# Designing a minibinder for a Nocardia helix-turn-helix protein

The target is a helix-turn-helix domain-containing protein from Nocardia, or possibly one domain of it.

Target sequence: MVADVGCGPYSGELEAPTFGNLLRRLRDQRGVSRERLAFNAGVSASYITHLEKGDRGNPTREVVEALSRYLDRLMPLSSSDHRQLIDLAGLDTGEFPEVSELRAAVTTEMRRVLDMHGPNLAAYVDIRGNLLACNDSWDAAFPGATLDGNMLRWFFSSDMAARVLVNWEADVRRTVYWMRGLIGRSGNTDGFLDLLRELGEFPAFRQAWAEGGVEFAPHVWTMHLRNPATGLRRRIVAQAGRLQNAVHPGQVVMVLGLPG

Starting binder: SLADDFRAVLKFLLNFDEDDFRGRGIASAYNFAMKAKDDDEAQELVDVIKEFYDKGWISEDIYNTLVSKLKEYYQEFKEAS

Here is the predicted structure of the unmutated complex.
């Protein structure tokens, strides 16, 4: 067909993963002109042409969503392609704030919110598992995690983690599957490289990673914890959510744990 | 007061998207219902949720959910004592 004429067999298979190239591919698959796409997205045809060529700055989220809605109407747009459009537009940048910046962004009021949830578990973490702040209940439940500074590293490196997590092997495996899902969905492995290199030094991490499993973290999940001082077991219902209206939108995760 | 603390928590939770607010709001209702020492204090917590609804900060569905959960949790804690 026209898409294959004028392109060598290798050029189409090796195209750089740019917003413009993806947009062109999705538009071509649907047989729609730049003019028709532009009209339905509320932009000029010249703007579409420049986006596809890569000589224009990144589109706004509004423009990306308008393009996506129209493309989806013509032929279903996979969630993978939609996510890739967002990523290539730079709207979910792979650049992560430094942990020190995120910790500095935790205000006195935010710390009070954690304390007000005592005796239940409450903490702020970042999307790479760094512990930003926690209440006394959290600190007591996960000994050494505050000193370590990263919950994922604590899970793999601490003998205490194996005592606290009643189902340690399953919890670790599930966490690694969630990490694979998060990294794959983000489209930005570079932002996770230092973490992966660090965790890759643990045999259990490498083994779970090599299984190739991918899962996406549920909003709510169950954990079985052993009290490190008493040995008594308890069931915790945990939930996590990203703080959106903040200095670093989406980079701070609030985790709450309640008796289940 | 317990109600002032609850108000501060819910106001902070407005910084989450609606679905995340719902889940965290339910967790906070659990936590604060546990701390209410009598029916009057529990009613003050319900009044905070109504205040957020009256101000248009939460939907009717979220309002109904949080009030229902807070009353349910409070009754459970009350009966367990």
């Amino acid at each position: 067909m026209v898409a294959d004429v004028g392109c060598g067999p290798y050029s189409g298979e090796l195209e750089a993963p740019t917003f413009g190239n993806l947009l062109r591919r999705l538009r071509d698959q649907r047989g729609v002109s730049r003019e028709r796409l532009a009209f339905n997205a509320g932009v000029s045809a010249s703007y579409i042409t420049h986006l596809e060529k890569g000589d224009r700055g990144n589109p706004t989220r509004e423009v990306v969503e308008a393009l996506s809605r129209y493309l989806d109407r013509l032929m279903p747009l996979s969630s993978s392609d939609h996510r890739q459009l967002i990523d290539l537009a730079g709207l979910d940048t792979g650049e992560f704030p430094e942990v020190s910046e995120l910790r500095a962004a935790v205000t006195t009021e935010m710390r009070r919110v954690l304390d007000m949830h005592g005796p239940n578990l409450a903490a702020y973490v970042d999307i790479r598992g760094n512990l930003l702040a926690c209440n006394d209940s959290w600190d007591a439940a996960f000994p050494g995690a505050t000193l370590d500074g990263n919950m994922l590293r604590w899970f793999f490196s601490s003998d205490m983690a194996a005592r606290v997590l009643v189902n340690w092997e399953a919890d670790v495996r599930r966490t690694v599957y969630w990490m694979r899902g998060l990294i794959g969905r983000s489209g930005n492995t570079d932002g996770f490289l230092d973490l992966l290199r660090e965790l890759g030094e643990f045999p259990a991490f490498r083994q779970a990673w090599a299984e190739g499993g991918v899962e996406f973290a549920p909003h709510v999940w169950t954990m079985h914890l052993r009290n490190p001082a008493t040995g008594l077991r308890r069931r915790i219902v945990a939930q996590a959510g990203r703080l959106q209206n903040a200095v670093h939108p989406g980079q701070v995760v609030m985790v709450l744990g309640l008796p289940g | 007061s317990l109600a002032d603390d609850f108000r501060a928590v819910l106001k902070f939770l407005l910084n989450f998207d609606e679905d995340d607010f719902r889940g965290r709001g339910i967790a906070s209702a659990y936590n604060f219902a546990m701390k209410a020492k009598d029916d009057d204090e529990a009613q003050e917590l319900v009044d905070v949720i109504k205040e957020f609804y009256d101000k248009g900060w939460i939907s009717e569905d979220i309002y109904n959910t949080l009030v229902s959960k807070l009353k349910e949790y409070y009754q459970e804690f009350k009966e367990a004592s």

All structures and binding effects described here are computed predictions, not measurements.

## The binder's contact helices

Problem 1. What does V9Q do in the binder's first helix?

Solution. It ranks far lower than the start, which remains the current lead. Binder Val9 rests against target Met116 and His117, whereas the glutamine variant cannot be placed reliably on the target. A longer, polar side chain probably suits this patch poorly.

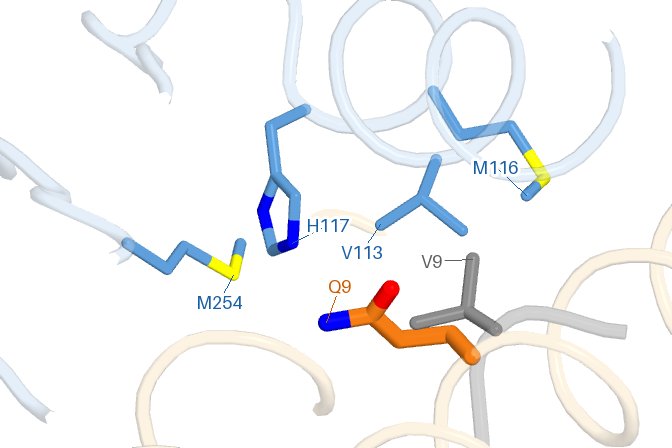
V9Q, with the old side chain gray, the new one orange, and target Val113, Met116, His117 and Met254 blue. The close-ups each come from a single predicted structure, whose polar contacts are dashed; a bond that most other predictions lack is treated as absent in the text.

Problem 2. How does N31T fare in the second helix?

Solution. Predicted affinity rises, and Thr31 is carried forward. Both side chains touch target His117 and hydrogen-bond to Asn120, so the contacts leave the gain unexplained.

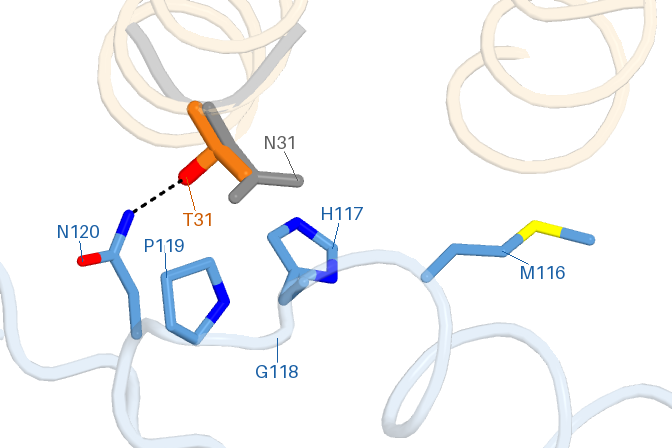
N31T beside target His117, Pro119 and Asn120.

Problem 3. What follows from A8E/Y30F, a substitution in each of these helices?

Solution. The calculation favors the pair, and both join the current lead. Binder Ala8 has no stable partner, while Glu8 forms a salt bridge with target Arg112 and touches Met116. Binder Phe30, lacking tyrosine's hydroxyl, still lies against nonpolar target Leu258 and Pro259. Either substitution, or both, could be responsible.

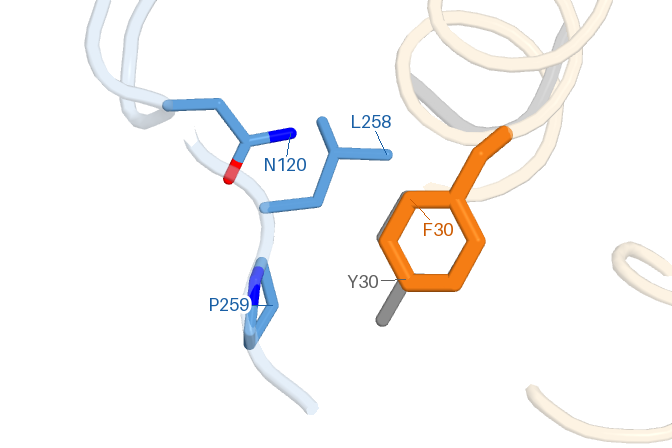
Y30F beside target Asn120, Leu258 and Pro259.

## The binder's loop and its flanks

Problem 4. What happens with F16V in the loop?

Solution. Predicted affinity falls sharply, so Phe16 stays. Its ring spans target Gly241, Arg242, Leu243 and Met254, of which valine reaches only Leu243. Hydrogen bonds from binder Asn15 to target Asn245 and binder Asp20 to the target Arg242 backbone also disappear. The large ring may both cover this surface and steady its neighbors.

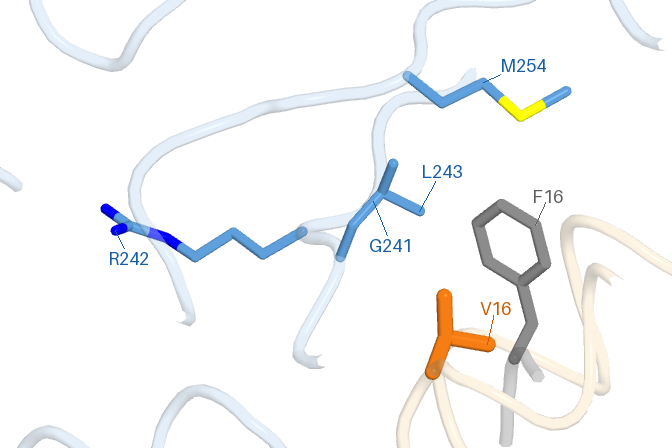
F16V with target Gly241, Arg242, Leu243 and Met254.

Problem 5. How does F12L/A27F rank, removing a ring from the first helix and adding one to the second?

Solution. It ranks far lower and is dropped. In the current lead, Phe12 meets target Met110, Val113, Tyr124 and Leu243, while binder Ala27 meets target Leu256 and Leu258. The variant has no dependable modelled arrangement. Lost packing at 12 or crowding at 27 is plausible, but this trial cannot separate them.

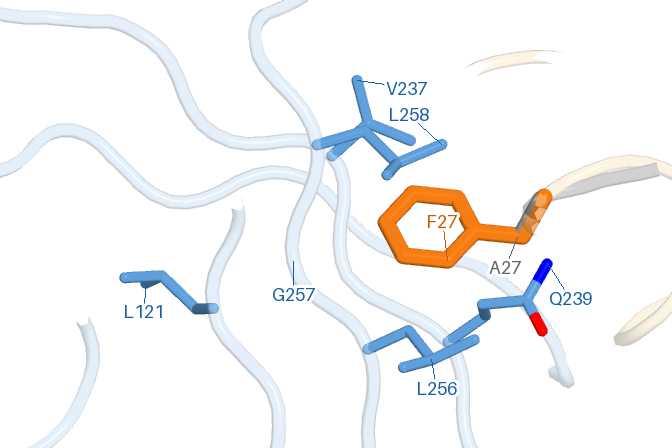
A27F, overlaid on the earlier design's pose, near target Gln239, Leu256 and Leu258.

Problem 6. What does N15L do at the end of the first helix?

Solution. It is strongly disfavored by the calculation, and Asn15 remains. Binder Asn15 makes backbone hydrogen bonds with target Gln244 and Asn245, plus a side-chain bond to the latter. Leucine adds contact with target Leu243 but retains only backbone bonding to Asn245. Binder Asp20 also loses its bond to target Arg242. The extra nonpolar contact apparently cannot replace this polar network.

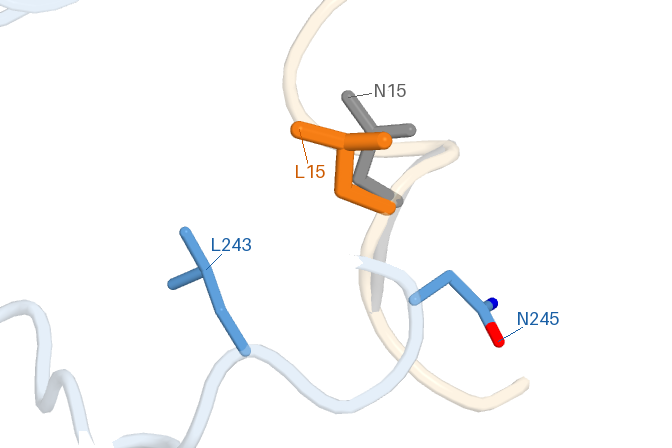
N15L near target Leu243 and Asn245.

## The second helix against the target's strands

Problem 7. What is the effect of E8D/R24Y, in the first and second helices respectively?

Solution. The ranking hardly moves, and neither is kept. The shorter Asp8 preserves the salt bridge to target Arg112 but loses Met116. Binder Arg24 hydrogen-bonds to target Gln239 and the Ala240 backbone. Tyrosine instead bonds to the target's Gly241 and Met254 backbones and packs more broadly, reaching Leu256. Gains and losses may cancel.

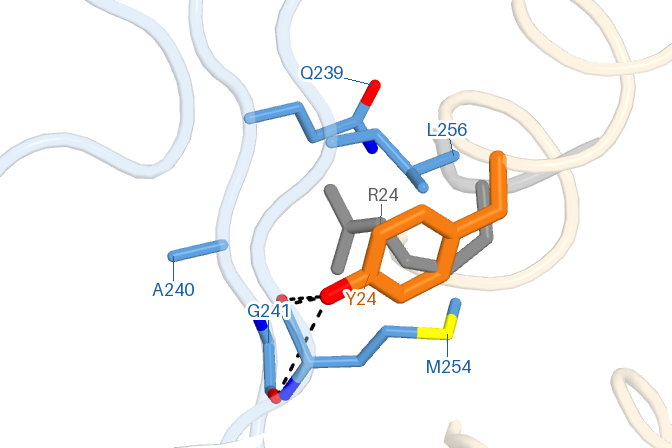
R24Y with target Gln239, Ala240, Gly241, Met254 and Leu256.

Problem 8. How does R24L fare by itself?

Solution. It is predicted to be helpful and enters the current lead. Leucine gives up arginine's hydrogen bonds and nestles against target Gln239, Ala240, Met254 and Leu256. Nearby, binder Asp20 gains a bond to target His219, and binder Gly23 loses one to target Gln239. This partly hydrophobic surface may prefer a compact nonpolar residue, although the tyrosine variant covers it too without a net gain.

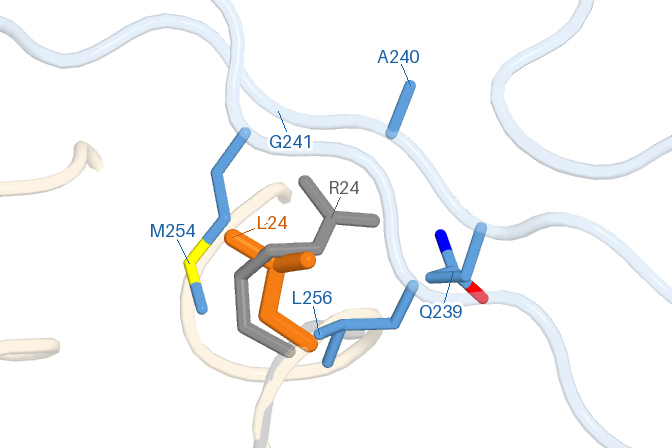
R24L with target Gln239, Ala240, Met254 and Leu256.

## Around the loop

Problem 9. What does the loop substitution D17G change?

Solution. Predicted affinity stays about level, and Asp17 is retained. Aspartate only grazes target Gln244, and glycine only brushes target Arg242 and Gln244, suggesting that this side chain contributes little.

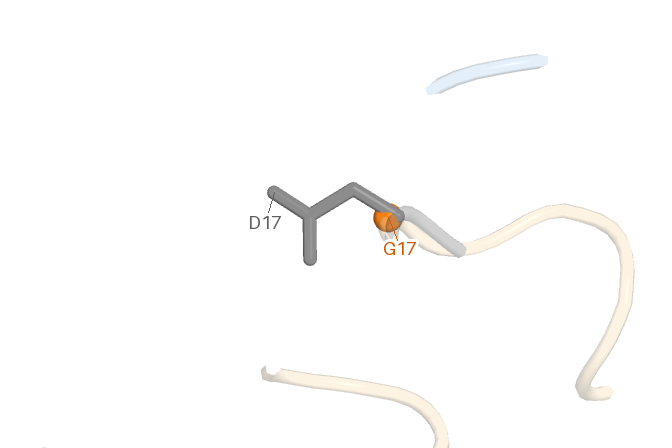
D17G, with no target residue near enough to show.

Problem 10. Where does N15L/F16W, at the entrance to the loop, rank?

Solution. It ranks lower, leaving the current lead in place. Binder Trp16 keeps phenylalanine's partners and adds hydrogen bonds to the target's Gly241 and Arg242 backbones. Leucine again loses the backbone bond with target Gln244 and the side-chain bond to Asn245, while binder Phe12 leaves target Leu243. Trial 6 makes leucine the suspect, but tryptophan's own effect is unresolved.

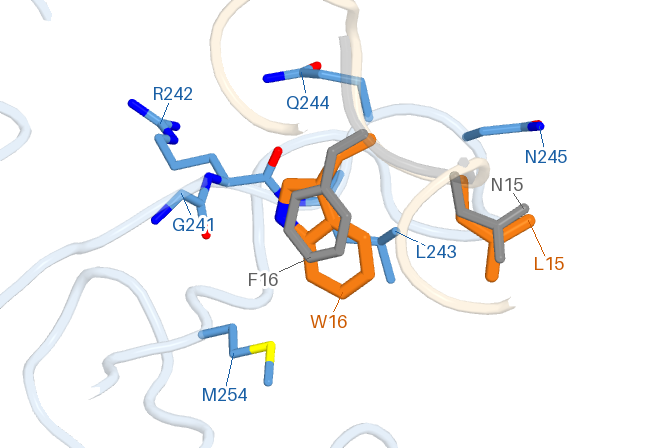
N15L/F16W alongside target Gly241 through Asn245 and Met254.

## Along the helix faces

Problem 11. What comes of E8I in the first helix?

Solution. It is predicted to be harmless but is not adopted. Binder Glu8 pairs with target Arg112 while sitting near the like-charged Glu109. Isoleucine simply leans on target Glu109 and Met116. Removing an attraction and a repulsion together may explain the even result.

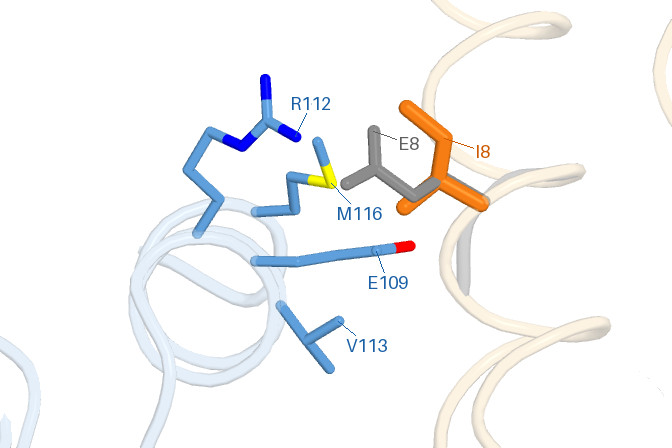
E8I among target Glu109, Arg112, Val113 and Met116.

Problem 12. How does A27M fare in the second helix?

Solution. It ranks about the same, so Ala27 stays. Methionine keeps alanine's contacts with target Gln239, Leu256 and Leu258 and adds Ala238 and Gly257, while binder Leu24 loses target Ala240. A flexible chain seems to find room here without adding any benefit.

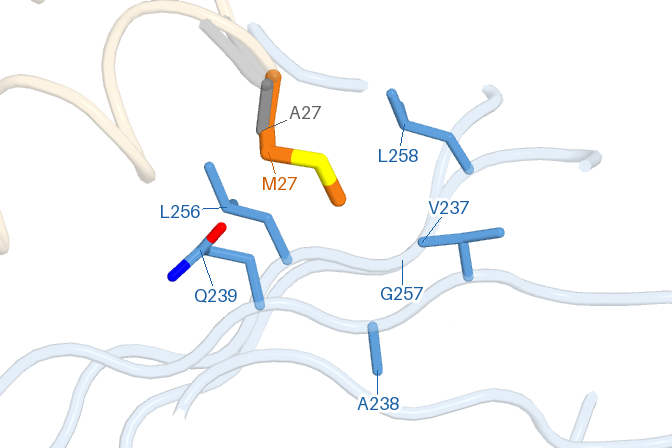
A27M near target Ala238, Gln239 and Leu256 through Leu258.

Problem 13. What does F32Y do farther along that helix?

Solution. The calculation is essentially indifferent, and Phe32 remains. Phenylalanine skims target Met116, whereas tyrosine presses against it and hydrogen-bonds to its backbone. Binder Ser28 meanwhile loses its packing against target His117. The new bond may merely replace one with water.

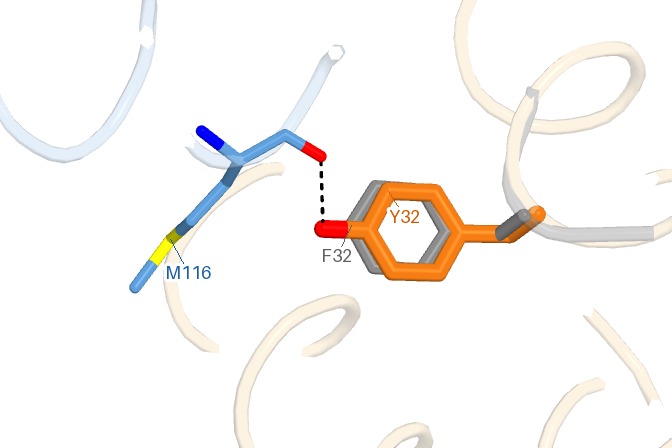
F32Y beside target Met116.

## The first helix

Problem 14. How does N15H affect the ranking?

Solution. It changes little, and the current lead stands. Histidine preserves asparagine's hydrogen bonds with target Gln244 and Asn245 and adds one to Asp72. Binder Leu14 and Trp57 also reach target Pro76, with no evident payoff.

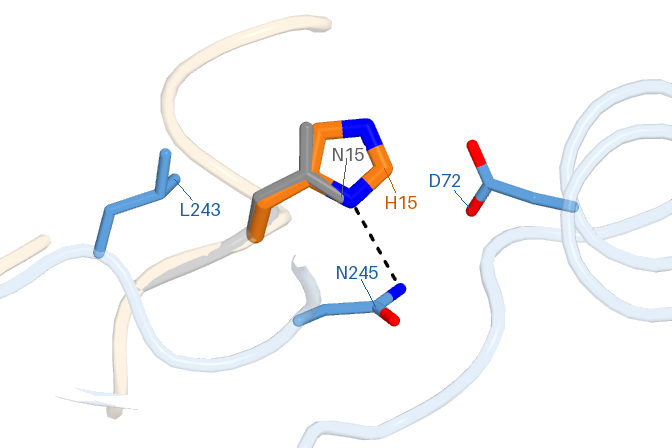
N15H near target Asp72, Leu243 and Asn245, with the old binder overlaid on the new pose.

Problem 15. What about D5N/N15Q, toward opposite ends of the helix?

Solution. The pair is predicted to be harmless, though neither is carried forward. Binder residue 5 touches target Met116 either way. Gln15 loses the side-chain bond to target Asn245 and touches Leu243, as leucine does, yet keeps the backbone bonds with both Gln244 and Asn245. That backbone pairing, or polarity itself, may therefore matter more than the side-chain bond.

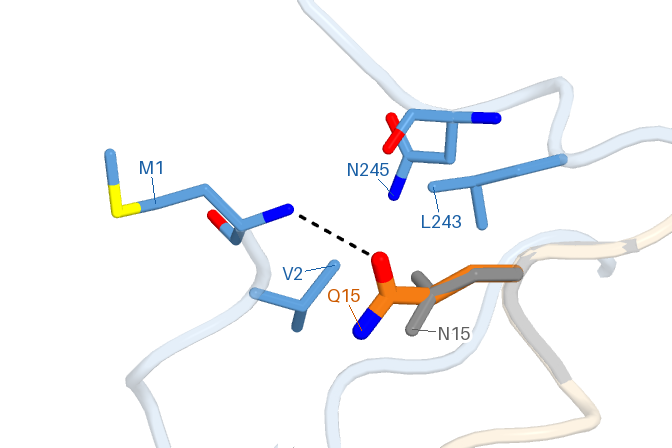
N15Q near target Met1, Val2, Leu243 and Asn245, with the old binder overlaid on the new pose.

Problem 16. What does F12L do alone?

Solution. Predicted affinity is nearly unchanged, and Phe12 is kept. Leucine holds target Met110 and Val113 but loses Tyr124 and Leu243, while binder Val9 gains target Val113. This points to A27F as the likely liability in trial 5, although the current lead has since acquired Leu24.

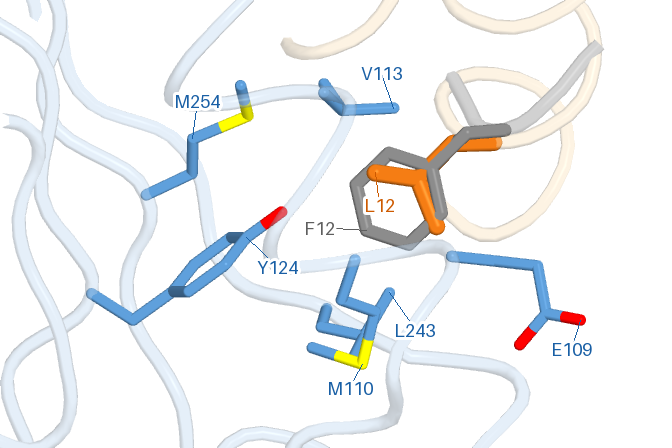
F12L with target Met110, Val113, Tyr124 and Leu243.

## The whole interface

The best design carries A8E/R24L/Y30F/N31T and ranks far higher than the start.

Final binder: SLADDFREVLKFLLNFDEDDFRGLGIASAFTFAMKAKDDDEAQELVDVIKEFYDKGWISEDIYNTLVSKLKEYYQEFKEAS

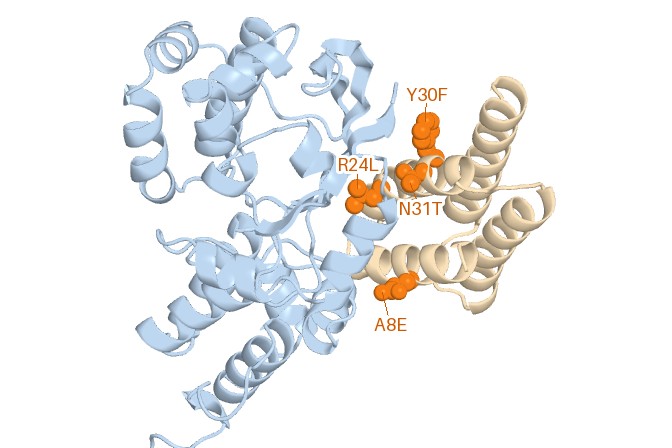
The final complex, with the target pale blue, the binder pale orange, and side chains that differ from the start as orange spheres.

The predictions favor a binder with a largely nonpolar contact face: valine at 9 against target Met116 and His117, a phenylalanine ring at 16 over target Gly241 through Leu243, and leucine at 24 against target Met254 and Leu256. At binder position 15, they favor a polar residue that preserves backbone pairing with target Gln244 and Asn245. Threonine is preferred to asparagine at 31, and binder Glu8 and Phe30 are favored as a pair, though the charge at 8 appears dispensable.

Binder positions 12, 17, 27 and 32 tolerate the single substitutions tried, and extra contacts alone do not ensure higher predicted affinity. The calculations argue against polar glutamine at 9, nonpolar leucine at 15, small valine at 16 and, probably, a rigid aromatic ring at 27.